# Variants of a nanobody against the addiction module toxin RelE

The target is the addiction module toxin RelE from Streptomycetaceae.

Target sequence: MAKKWEFYRSPMDADVVHREIAKCRLTQHERVRLGKIMERAARDELLPKDRKPLGNGLWELRLDCGERIFRLFYSEVEGAGPMLLALKFMNKKSTQGIQTDPGDIETARKRLSEWQSRSSDTDPPAEALK

Starting nanobody, numbered sequentially along the chain: QVQLVESGGALVQPGGSLRLSCAASGFTVSGYTMRWYRQAPGKEREWVATIYLSHGYRAYEDSVKGRFTISRDDARNTVYLQMNSLKPEDTAVYYCAKSDLDLGTLEYTLSWGQGTQVTVSS

Folding the sequences together gives this model.
């Protein structure tokens, strides 16, 4: 019933999203809260305030940990079944007079497009390999 | 109980072929990213191939690319590693692993099989 999470993995860089999370150096409290909101997303239990649509199937999970605020860009996609694809993670920084993220949304869209371009017919039938 | 049982390892000559099997029980292989690793004597275990949950996309370590193929058979709940053009440096114990994202730690965890020995020698 609950959907499964996967981190986006590029063909040559399997750890890109994991490294973005590691770069933020989450405290244990922040990690637990991120895990819990991801679990609620997987169970279709998010409140409207927990996420924002970014268009074209892309969503922003909004995580407020008090001292720091984080964003997880993700999409509901169809792999071997329905799943949640984590596409980019970042700490939201204070505005410095310009409200522009440095292309985080564009990065997430490019990753989603690359993922969607993959062929599902690359699996050989098991009998063909005998 | 999650179990992975590898089989198909053998002694083969260089240039030969083998197909390794990883029979899974206690879970459905199509619901998880599945991986092959290998460990040569005196060396660290190294990644060989992955079949990802999404689209069955497949990735390979550079030295095996073009020679090895990972696949799965959902009806048999089994993952395969087809190994062609085998070389002496492919000699190792080969392990199947189930990869799962643990939302408590935000780390992928691996569940391992017992391994199957592949020896490539003239």
């Amino acid at each position: 019933m609950a959907k499964k999470w996967e981190f986006y993995r590029s063909p040559m860089d399997a750890d890109v999203v994991h490294r973005e999370i590691a770069k933020c150096r989450l405290t244990q409290h922040e990690r637990v809260r991120l895990g819990k909101i991801m679990e609620r997303a997987a169970r279709d239990e998010l409140l409207p305030k927990d996420r924002k649509p970014l268009g074209n199937g892309l969503w922003e999970l909004r995580l407020d940990c008090g001292e720091r605020i984080f964003r997880l860009f993700y999409s509901e996609v169809e792999g071997a079944g329905p799943m949640l694809l984590a596409l980019k993670f970042m700490n939201k920084k204070s505005t410095q007079g310009i409200q522009t993220d440095p292309g985080d949304i564009e990065t997430a869209r490019k990753r989603l497009s690359e993922w969607q371009s993959r062929s599902s017919d690359t699996d050989p039938p098991a009998e063909a390999l005998k | 109980q999650v179990q992975l049982v590898e089989s198909g390892g053998a002694l083969v000559q260089p240039g030969g072929s083998l197909r390794l099997s990883c029979a899974a029980s206690g879970f459905t292989v199509s619901g998880y990213t599945m991986r092959w690793y290998r460990q040569a004597p005196g060396k660290e275990r190294e990644w060989v191939a992955t079949i990802y949950l999404s689209h069955g996309y497949r990735a390979y370590e550079d030295s095996v690319k073009g020679r090895f193929t990972i696949s799965r058979d959902d009806a048999r709940n089994t993952v395969y590693l087809q190994m062609n053009s085998l070389k002496p440096e492919d000699t190792a114990v080969y392990y199947c692993a189930k990869s799962d994202l643990d939302l408590g730690t935000l780390e992928y965890t691996l569940s391992w099989g017992q391994g199957t020995q592949v020896t490539v020698s003239s």

Every structure, gain, loss and tie described here is a computational estimate, not a measurement.

Step 1. Changing the binder's Leu53 to Ser and Glu107 to Ser greatly weakens predicted affinity. In the starting design, Leu53 in CDR2 rests against target Lys4, Glu6 and Met83 and shares a backbone hydrogen bond with Ala80, while Glu107 in CDR3 hydrogen-bonds to target His18. Serine is probably too short to replace either side chain, but the variant cannot be placed reliably, and the two effects cannot be separated.

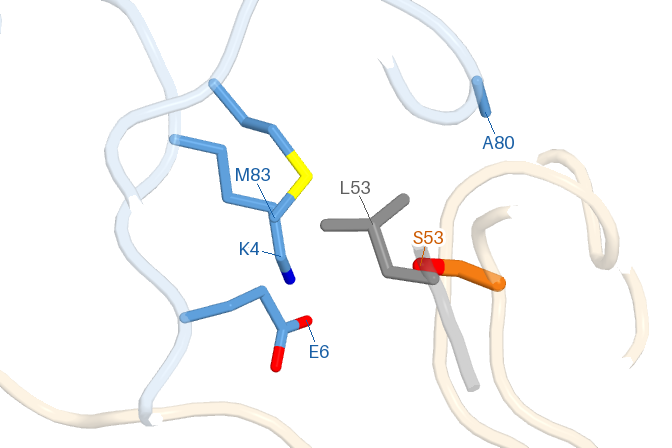
Leu53 to Ser, with the old side chain gray, the new one orange, and target Lys4, Glu6, Ala80 and Met83 blue. These views use one predicted model apiece and draw its polar contacts as dashes; the discussion ignores those that don't recur across predictions.

Step 2. The variant with Thr33 to Lys and Glu107 to Gln is predicted to be a worse binder than the starting design. Thr33 in CDR1 hydrogen-bonds to target Glu6. Lysine might seem a natural partner for that acid, but it is much longer and may not fit. Glutamine removes the charge facing target His18. With no dependable model of the complex, either change could be responsible.

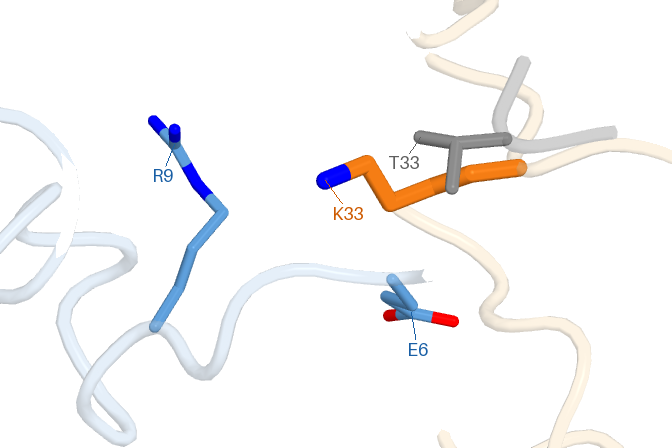
Thr33 to Lys, shown with target Glu6 and Arg9.

Step 3. Applied to the starting design, His55 to Gly and Arg58 to Lys are roughly neutral for predicted binding. Glycine gives up the histidine's packing against target Trp115. Lys58, however, lies against target Thr122 and forms a salt bridge with Asp123, both of which the arginine only grazes. A loss and a gain within CDR2 may cancel, and neither mutation is kept.

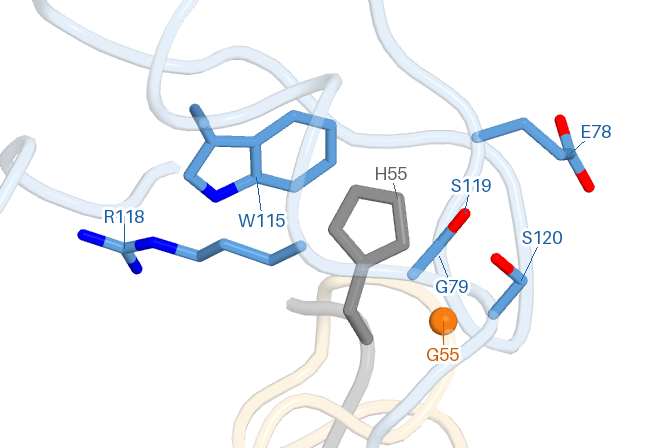
His55 to Gly, shown with target Gly79, Trp115 and Arg118.

Step 4. Mutating Thr33 to Asn, His55 to Gly and Ser99 to Glu makes the nanobody bind better in the prediction. Ser99 in CDR3 has no stable partner, whereas Glu99 forms a salt bridge with target Arg9, despite the like charge of target Glu6 nearby. Asn33 preserves the hydrogen bond to that glutamate, and Gly55 again leaves target Trp115. Elsewhere, binder Ala59 meets target Pro124 and binder Lys65 pairs with target Asp123. The Glu99 bridge is a plausible contributor, though it is not tested alone. All three mutations are carried forward.

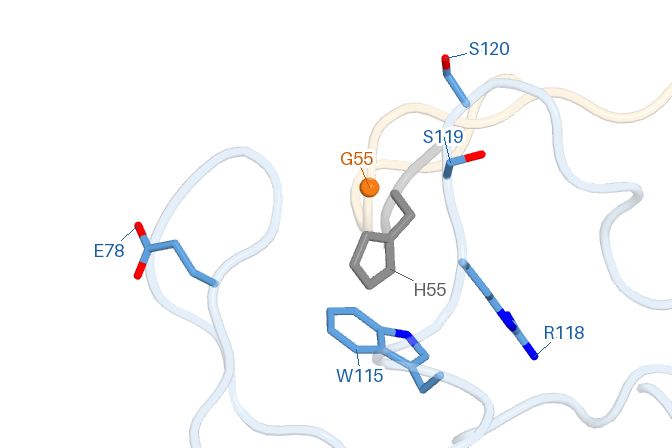
His55 to Gly, shown with target Trp115, Arg118 and Ser120.

Step 5. With Tyr57 to Arg and Leu106 to Tyr, the modelled interaction suffers badly relative to the best design so far. Tyr57 lies against target Arg118, Pro124 and Pro125, so arginine would put one positive charge beside another. Leu106 fits against target Arg31 and Leu34, where tyrosine may be too bulky. Both explanations are tentative, since no trustworthy arrangement emerges for the variant.

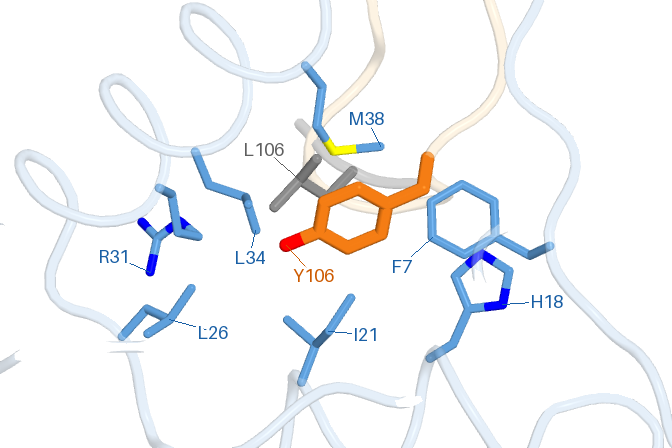
Leu106 to Tyr, shown with target His18, Arg31 and Leu34.

Step 6. If we introduce Ser54 to Gly, Gly55 to Leu and Glu99 to Arg, we see much looser predicted binding. Gly54 loses the serine's contacts with target Met83 and Trp115, while Leu55 reaches target Ser119. Arg99 finds target Asp15 but now faces Arg9 with a like charge. The binder's Arg35 and Trp47 also lose target Glu127. Charge reversal and a more flexible CDR2 could both contribute.

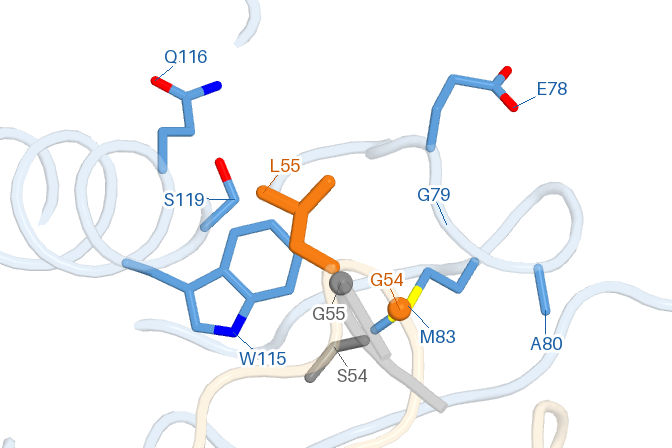
Ser54 to Gly and Gly55 to Leu, shown with target Met83, Trp115 and Ser119.

Step 7. Changing Tyr32 to Arg, Leu103 to Tyr and Leu110 to Phe sharply lowers predicted affinity. Arg32 replaces packing against target Lys4 with a probable repulsion. Tyr103 keeps target Trp5 and Glu39 and adds a hydrogen bond to the Trp5 backbone, but loses Met38. Phe110 finds no lasting partner. The binder also shifts, breaking its salt bridges to target Asp123 and Glu127, so the new hydrogen bond comes amid wider losses.

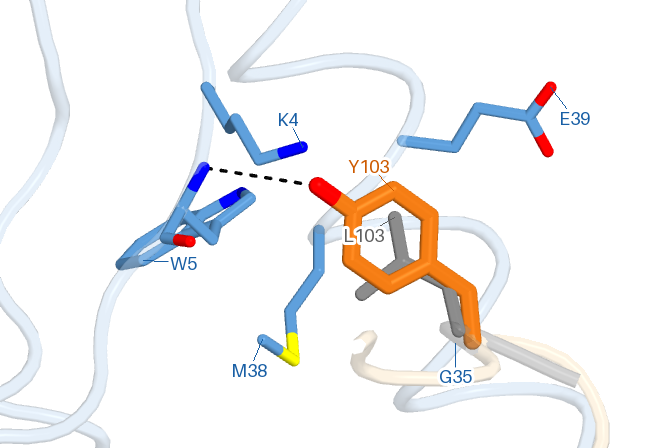
Leu103 to Tyr, shown with target Trp5, Met38 and Glu39.

Step 8. The variant with Ser54 to Trp and Tyr108 to Trp is computed to be a far worse binder than the best design so far. Ser54 sits against target Met83 and Trp115, perhaps with little room to grow. Tyr108 packs against target Phe7 and Arg9 and hydrogen-bonds to Glu6 and the Phe7 backbone. Tryptophan is larger and lacks the hydroxyl, so it may disrupt this arrangement, although the variant's placement is uncertain.

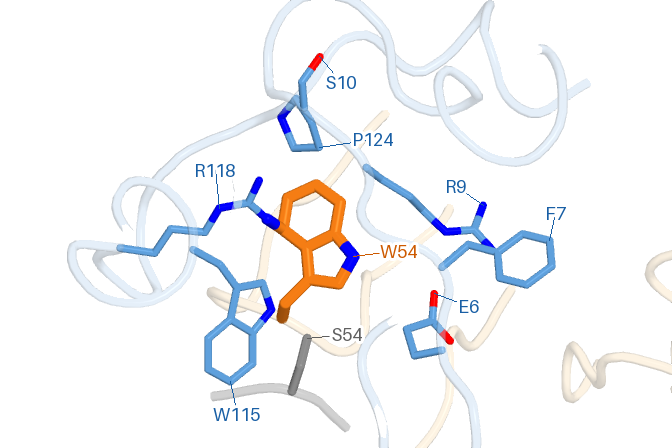
Ser54 to Trp, shown with target Glu6, Arg9 and Trp115.

Step 9. Applied to the best design so far, Tyr57 to Phe, Gly104 to Ala and Glu107 to Ile disfavor predicted binding. Phe57 retains the ring's contacts with target Arg118, Pro124 and Pro125. The clearer losses are polar: position 104 drops its backbone hydrogen bond to target Arg31, and Ile107 cannot hydrogen-bond to target His18. This suggests, without proving, that the cost lies in CDR3.

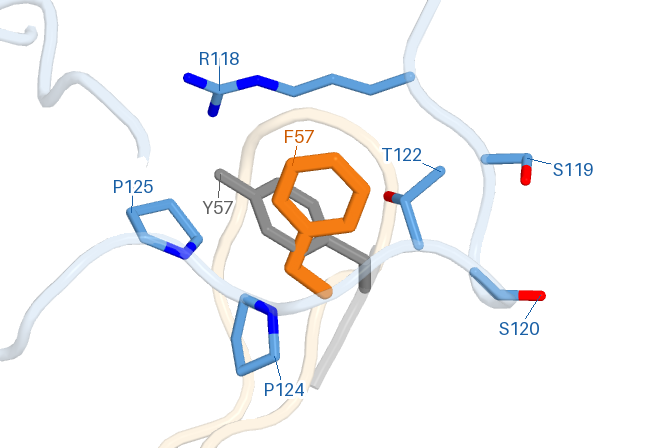
Tyr57 to Phe, shown with target Arg118, Pro124 and Pro125.

Step 10. Mutating Gly55 to His and Thr109 to Ile is expected to make the nanobody bind better. Where glycine only skims the surface, the restored histidine packs against target Trp115, Arg118 and Ser119 and hydrogen-bonds to the Trp115 backbone, while its own backbone pairs with target Ser120. Ile109 has no stable contact, but binder Arg35 and Tyr37 gain hydrogen bonds to the backbone of target Leu129. His55 is the likelier contributor, which would mean step 4 improves despite its glycine. Both mutations are carried forward.

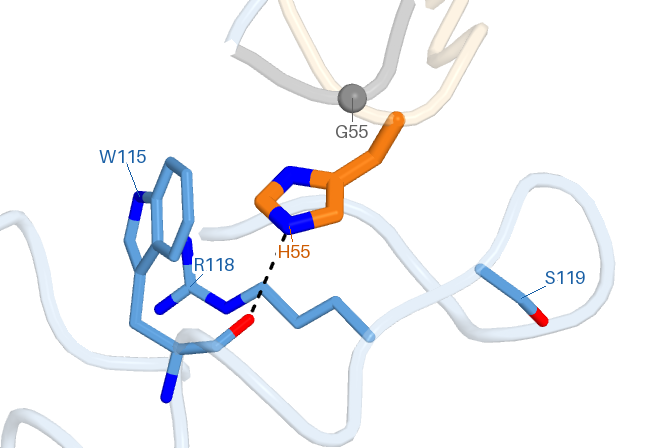
Gly55 to His, shown with target Trp115, Arg118 and Ser119.

Step 11. With Ala59 to Leu and Leu103 to Asn, the predicted interaction suffers severely. Ala59 touches target Pro124, where leucine may crowd the fit. Leu103 covers target Trp5, Met38 and Glu39, a largely nonpolar patch that probably offers asparagine little in return for shedding its water. The variant has no reliable bound structure against which to check either idea.

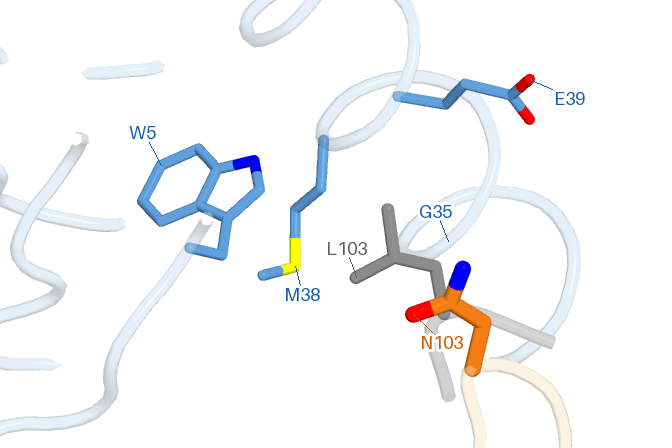
Leu103 to Asn, shown with target Trp5, Met38 and Glu39.

Step 12. If we introduce Tyr57 to His, Leu103 to Ser and Glu107 to Tyr, modelled binding becomes far looser. In the best design so far, Tyr57 packs along target Arg118 and Thr122 through Pro125, hydrogen-bonding to Thr122 and the Asp123 backbone. His57 keeps almost none of this. Ser103 merely brushes target Gly35, and Tyr107 trades target His18 for Arg31. The binder shifts, plausibly because several anchors weaken together.

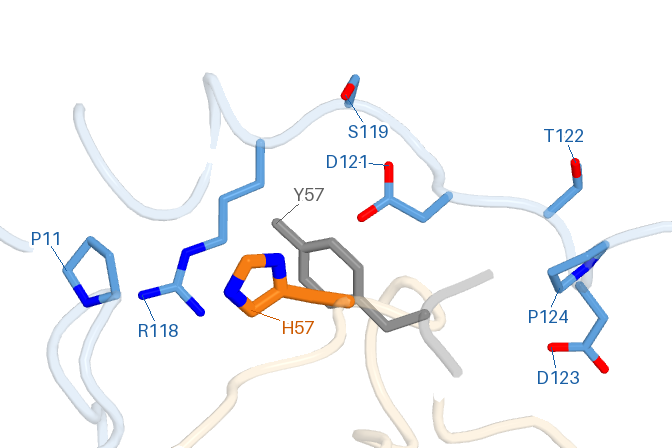
Tyr57 to His, shown with target Arg118, Thr122, Asp123 and Pro124.

Step 13. Changing Tyr52 to Phe and Leu106 to Ile weakens predicted affinity. Phe52 lacks the hydroxyl that bonds to target Glu127. Ile106 keeps target Arg31 and Leu34 and adds Phe7, Ile21 and a backbone hydrogen bond to His18, but CDR2 loses contacts with target Ala80, Ser119 and Pro124. Gains in one loop apparently fail to repay losses in the other, even with such conservative mutations.

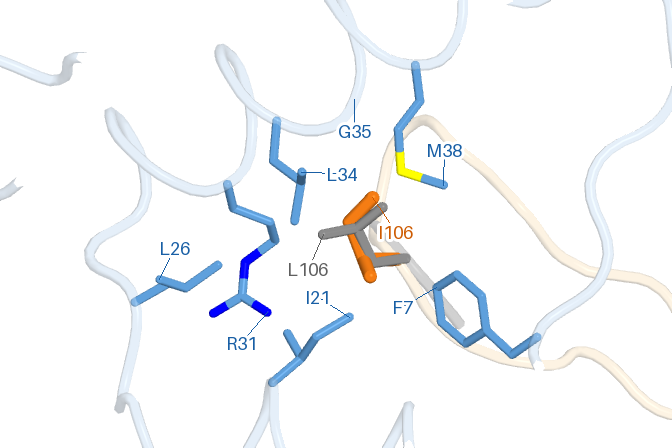
Leu106 to Ile, shown with target Phe7, Ile21, Arg31 and Leu34.

Step 14. The variant with Asn33 to Asp, His55 to Tyr and Tyr108 to Arg is predicted to be a much worse binder than the best design so far. It cannot be positioned with confidence, so only the old contacts offer clues. Asp33 would put an acid near target Glu6, and Tyr55 may overfill the histidine's place beside target Trp115. Arg108 would replace a ring lying against target Phe7 and Arg9 with a positive charge.

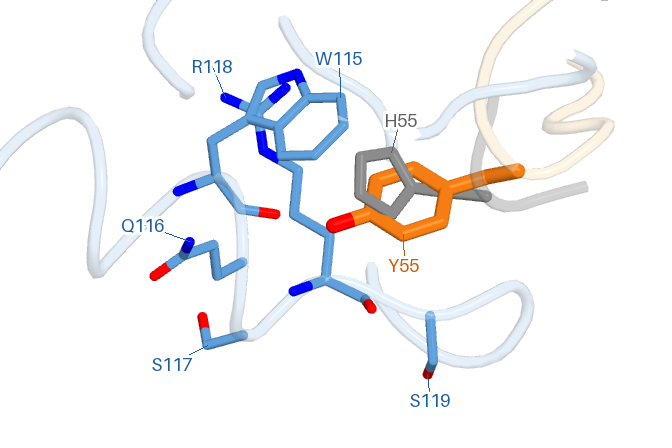
His55 to Tyr, with the variant laid onto the earlier design's pose, beside target Trp115, Arg118 and Ser119.

Step 15. Applied to the best design so far, Ser30 to Lys and Glu99 to Arg disfavor computed binding. Lys30 gains contact with target Ala80, and Arg99 hydrogen-bonds to the backbone of target Lys130. However, the salt bridge to target Arg9 disappears, and binder Arg35 lets go of target Leu129. As in step 6, the arginine's new partner seems a poor substitute for the glutamate's old one.

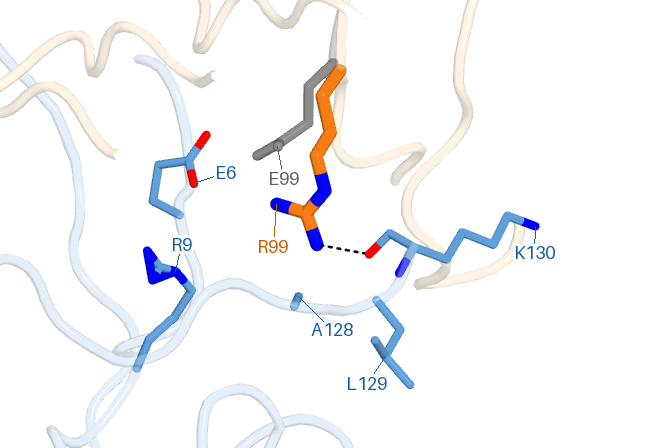
Glu99 to Arg, shown with target Arg9, Leu129 and Lys130.

Step 16. Mutating His55 to Gly, Tyr57 to Asn and Glu99 to Leu makes the nanobody bind far worse in the prediction. Gly55 loses the histidine's packing and hydrogen bonds. Asn57 reaches target Arg118 and the Trp115 backbone but leaves Thr122 through Pro125, and Leu99 cannot pair with target Arg9. The binder moves and loses contacts with target Glu127 and Leu129, suggesting that these interactions support one another.

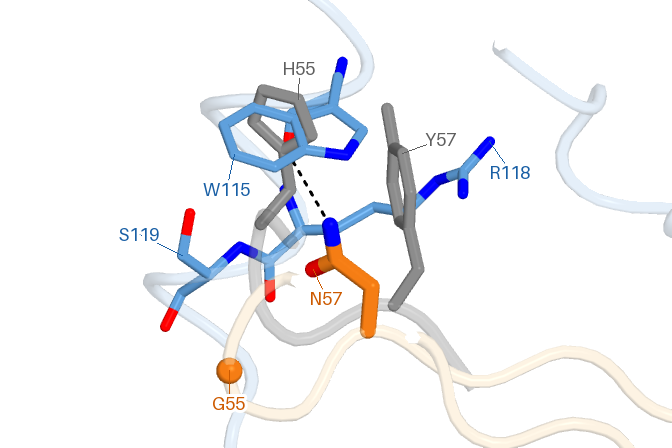
Tyr57 to Asn and His55 to Gly, with the old binder laid onto the new pose, beside target Trp115, Arg118 and Ser119.

Step 17. With Asn33 to Ser, His55 to Gly and Tyr57 to Ser, the modelled interaction suffers. The binder settles differently, with Ser33 hydrogen-bonding to target Arg9 and Ser57 to target Arg118. The broad packing of both CDR2 rings is gone, as are the links from binder Arg35 to target Glu127 and Leu129. Small polar side chains seem unable to replace that much buried surface.

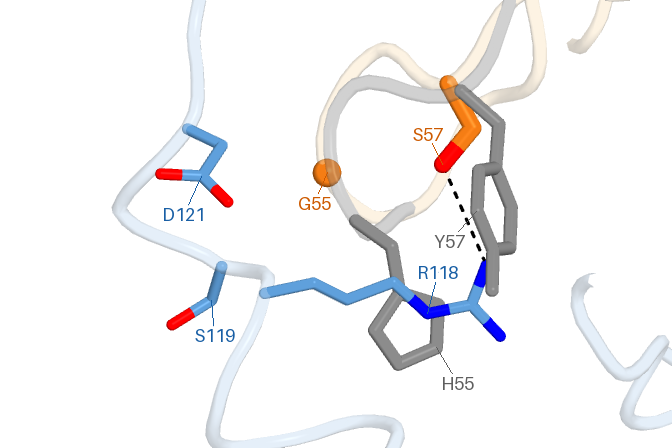
Tyr57 to Ser and His55 to Gly, with the old binder laid onto the new pose, beside target Arg118, Ser119 and Asp121.

Step 18. If we introduce Gly56 to Leu and Glu99 to Asp, we see looser predicted binding. Asp99 keeps the salt bridge to target Arg9 but no longer packs against Leu129, so length may matter as well as charge. Leu56 finds no stable partner, and neighboring His55 loses its backbone bond to target Ser120, perhaps because the loop needs glycine's freedom to bend. Neither mutation is kept.

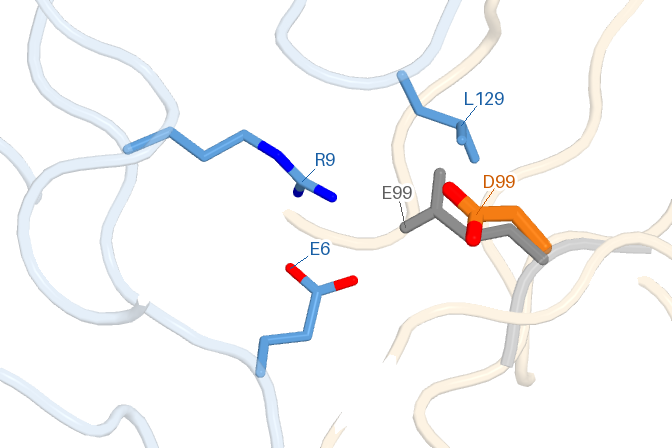
Glu99 to Asp, shown with target Glu6, Arg9 and Leu129.

The best design overall comes from step 10 and differs from the start by Thr33 to Asn, Ser99 to Glu and Thr109 to Ile. It is predicted to bind far better than the start, and its interface is modelled with moderate confidence.

Final sequence: QVQLVESGGALVQPGGSLRLSCAASGFTVSGYNMRWYRQAPGKEREWVATIYLSHGYRAYEDSVKGRFTISRDDARNTVYLQMNSLKPEDTAVYYCAKEDLDLGTLEYILSWGQGTQVTVSS

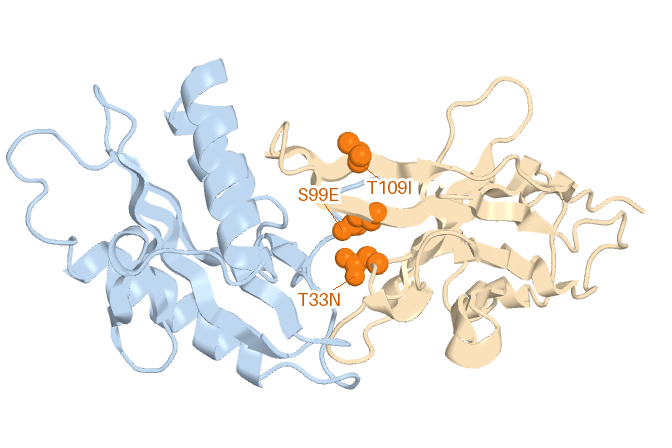
The whole final complex, with the target pale blue, the binder pale orange and the side chains that differ from the start as orange spheres.

Because every step combines mutations, what this target wants at each position is an inference. In CDR3, the predictions favor leucines on the target's nonpolar surfaces: Leu101 against Trp5 and Phe7, Leu103 against Trp5 and Met38, and Leu106 against Leu34 and nearby Arg31. They also favor well-placed polar groups, with Glu99 reaching target Arg9, Glu107 bonding to target His18, and Tyr108 offering a hydroxyl and a ring to target Glu6 and Phe7.

In CDR2, the predictions favor His55 and Tyr57 spread along the target from Trp115 to Pro125, with Leu53 retained and small residues at 54, 56 and 59. The target's tail, from Glu127 to Lys130, is held by binder Arg35, Thr50 and Tyr52 together with framework residues Tyr37 and Trp47.

The predictions argue against positive charges facing target Lys4, Arg9 or Arg118, against shrinking the CDR2 rings or enlarging their small neighbors, and against polar replacements for binder Leu103. They favor adding contacts while the existing ones stay intact, especially those on the target's tail.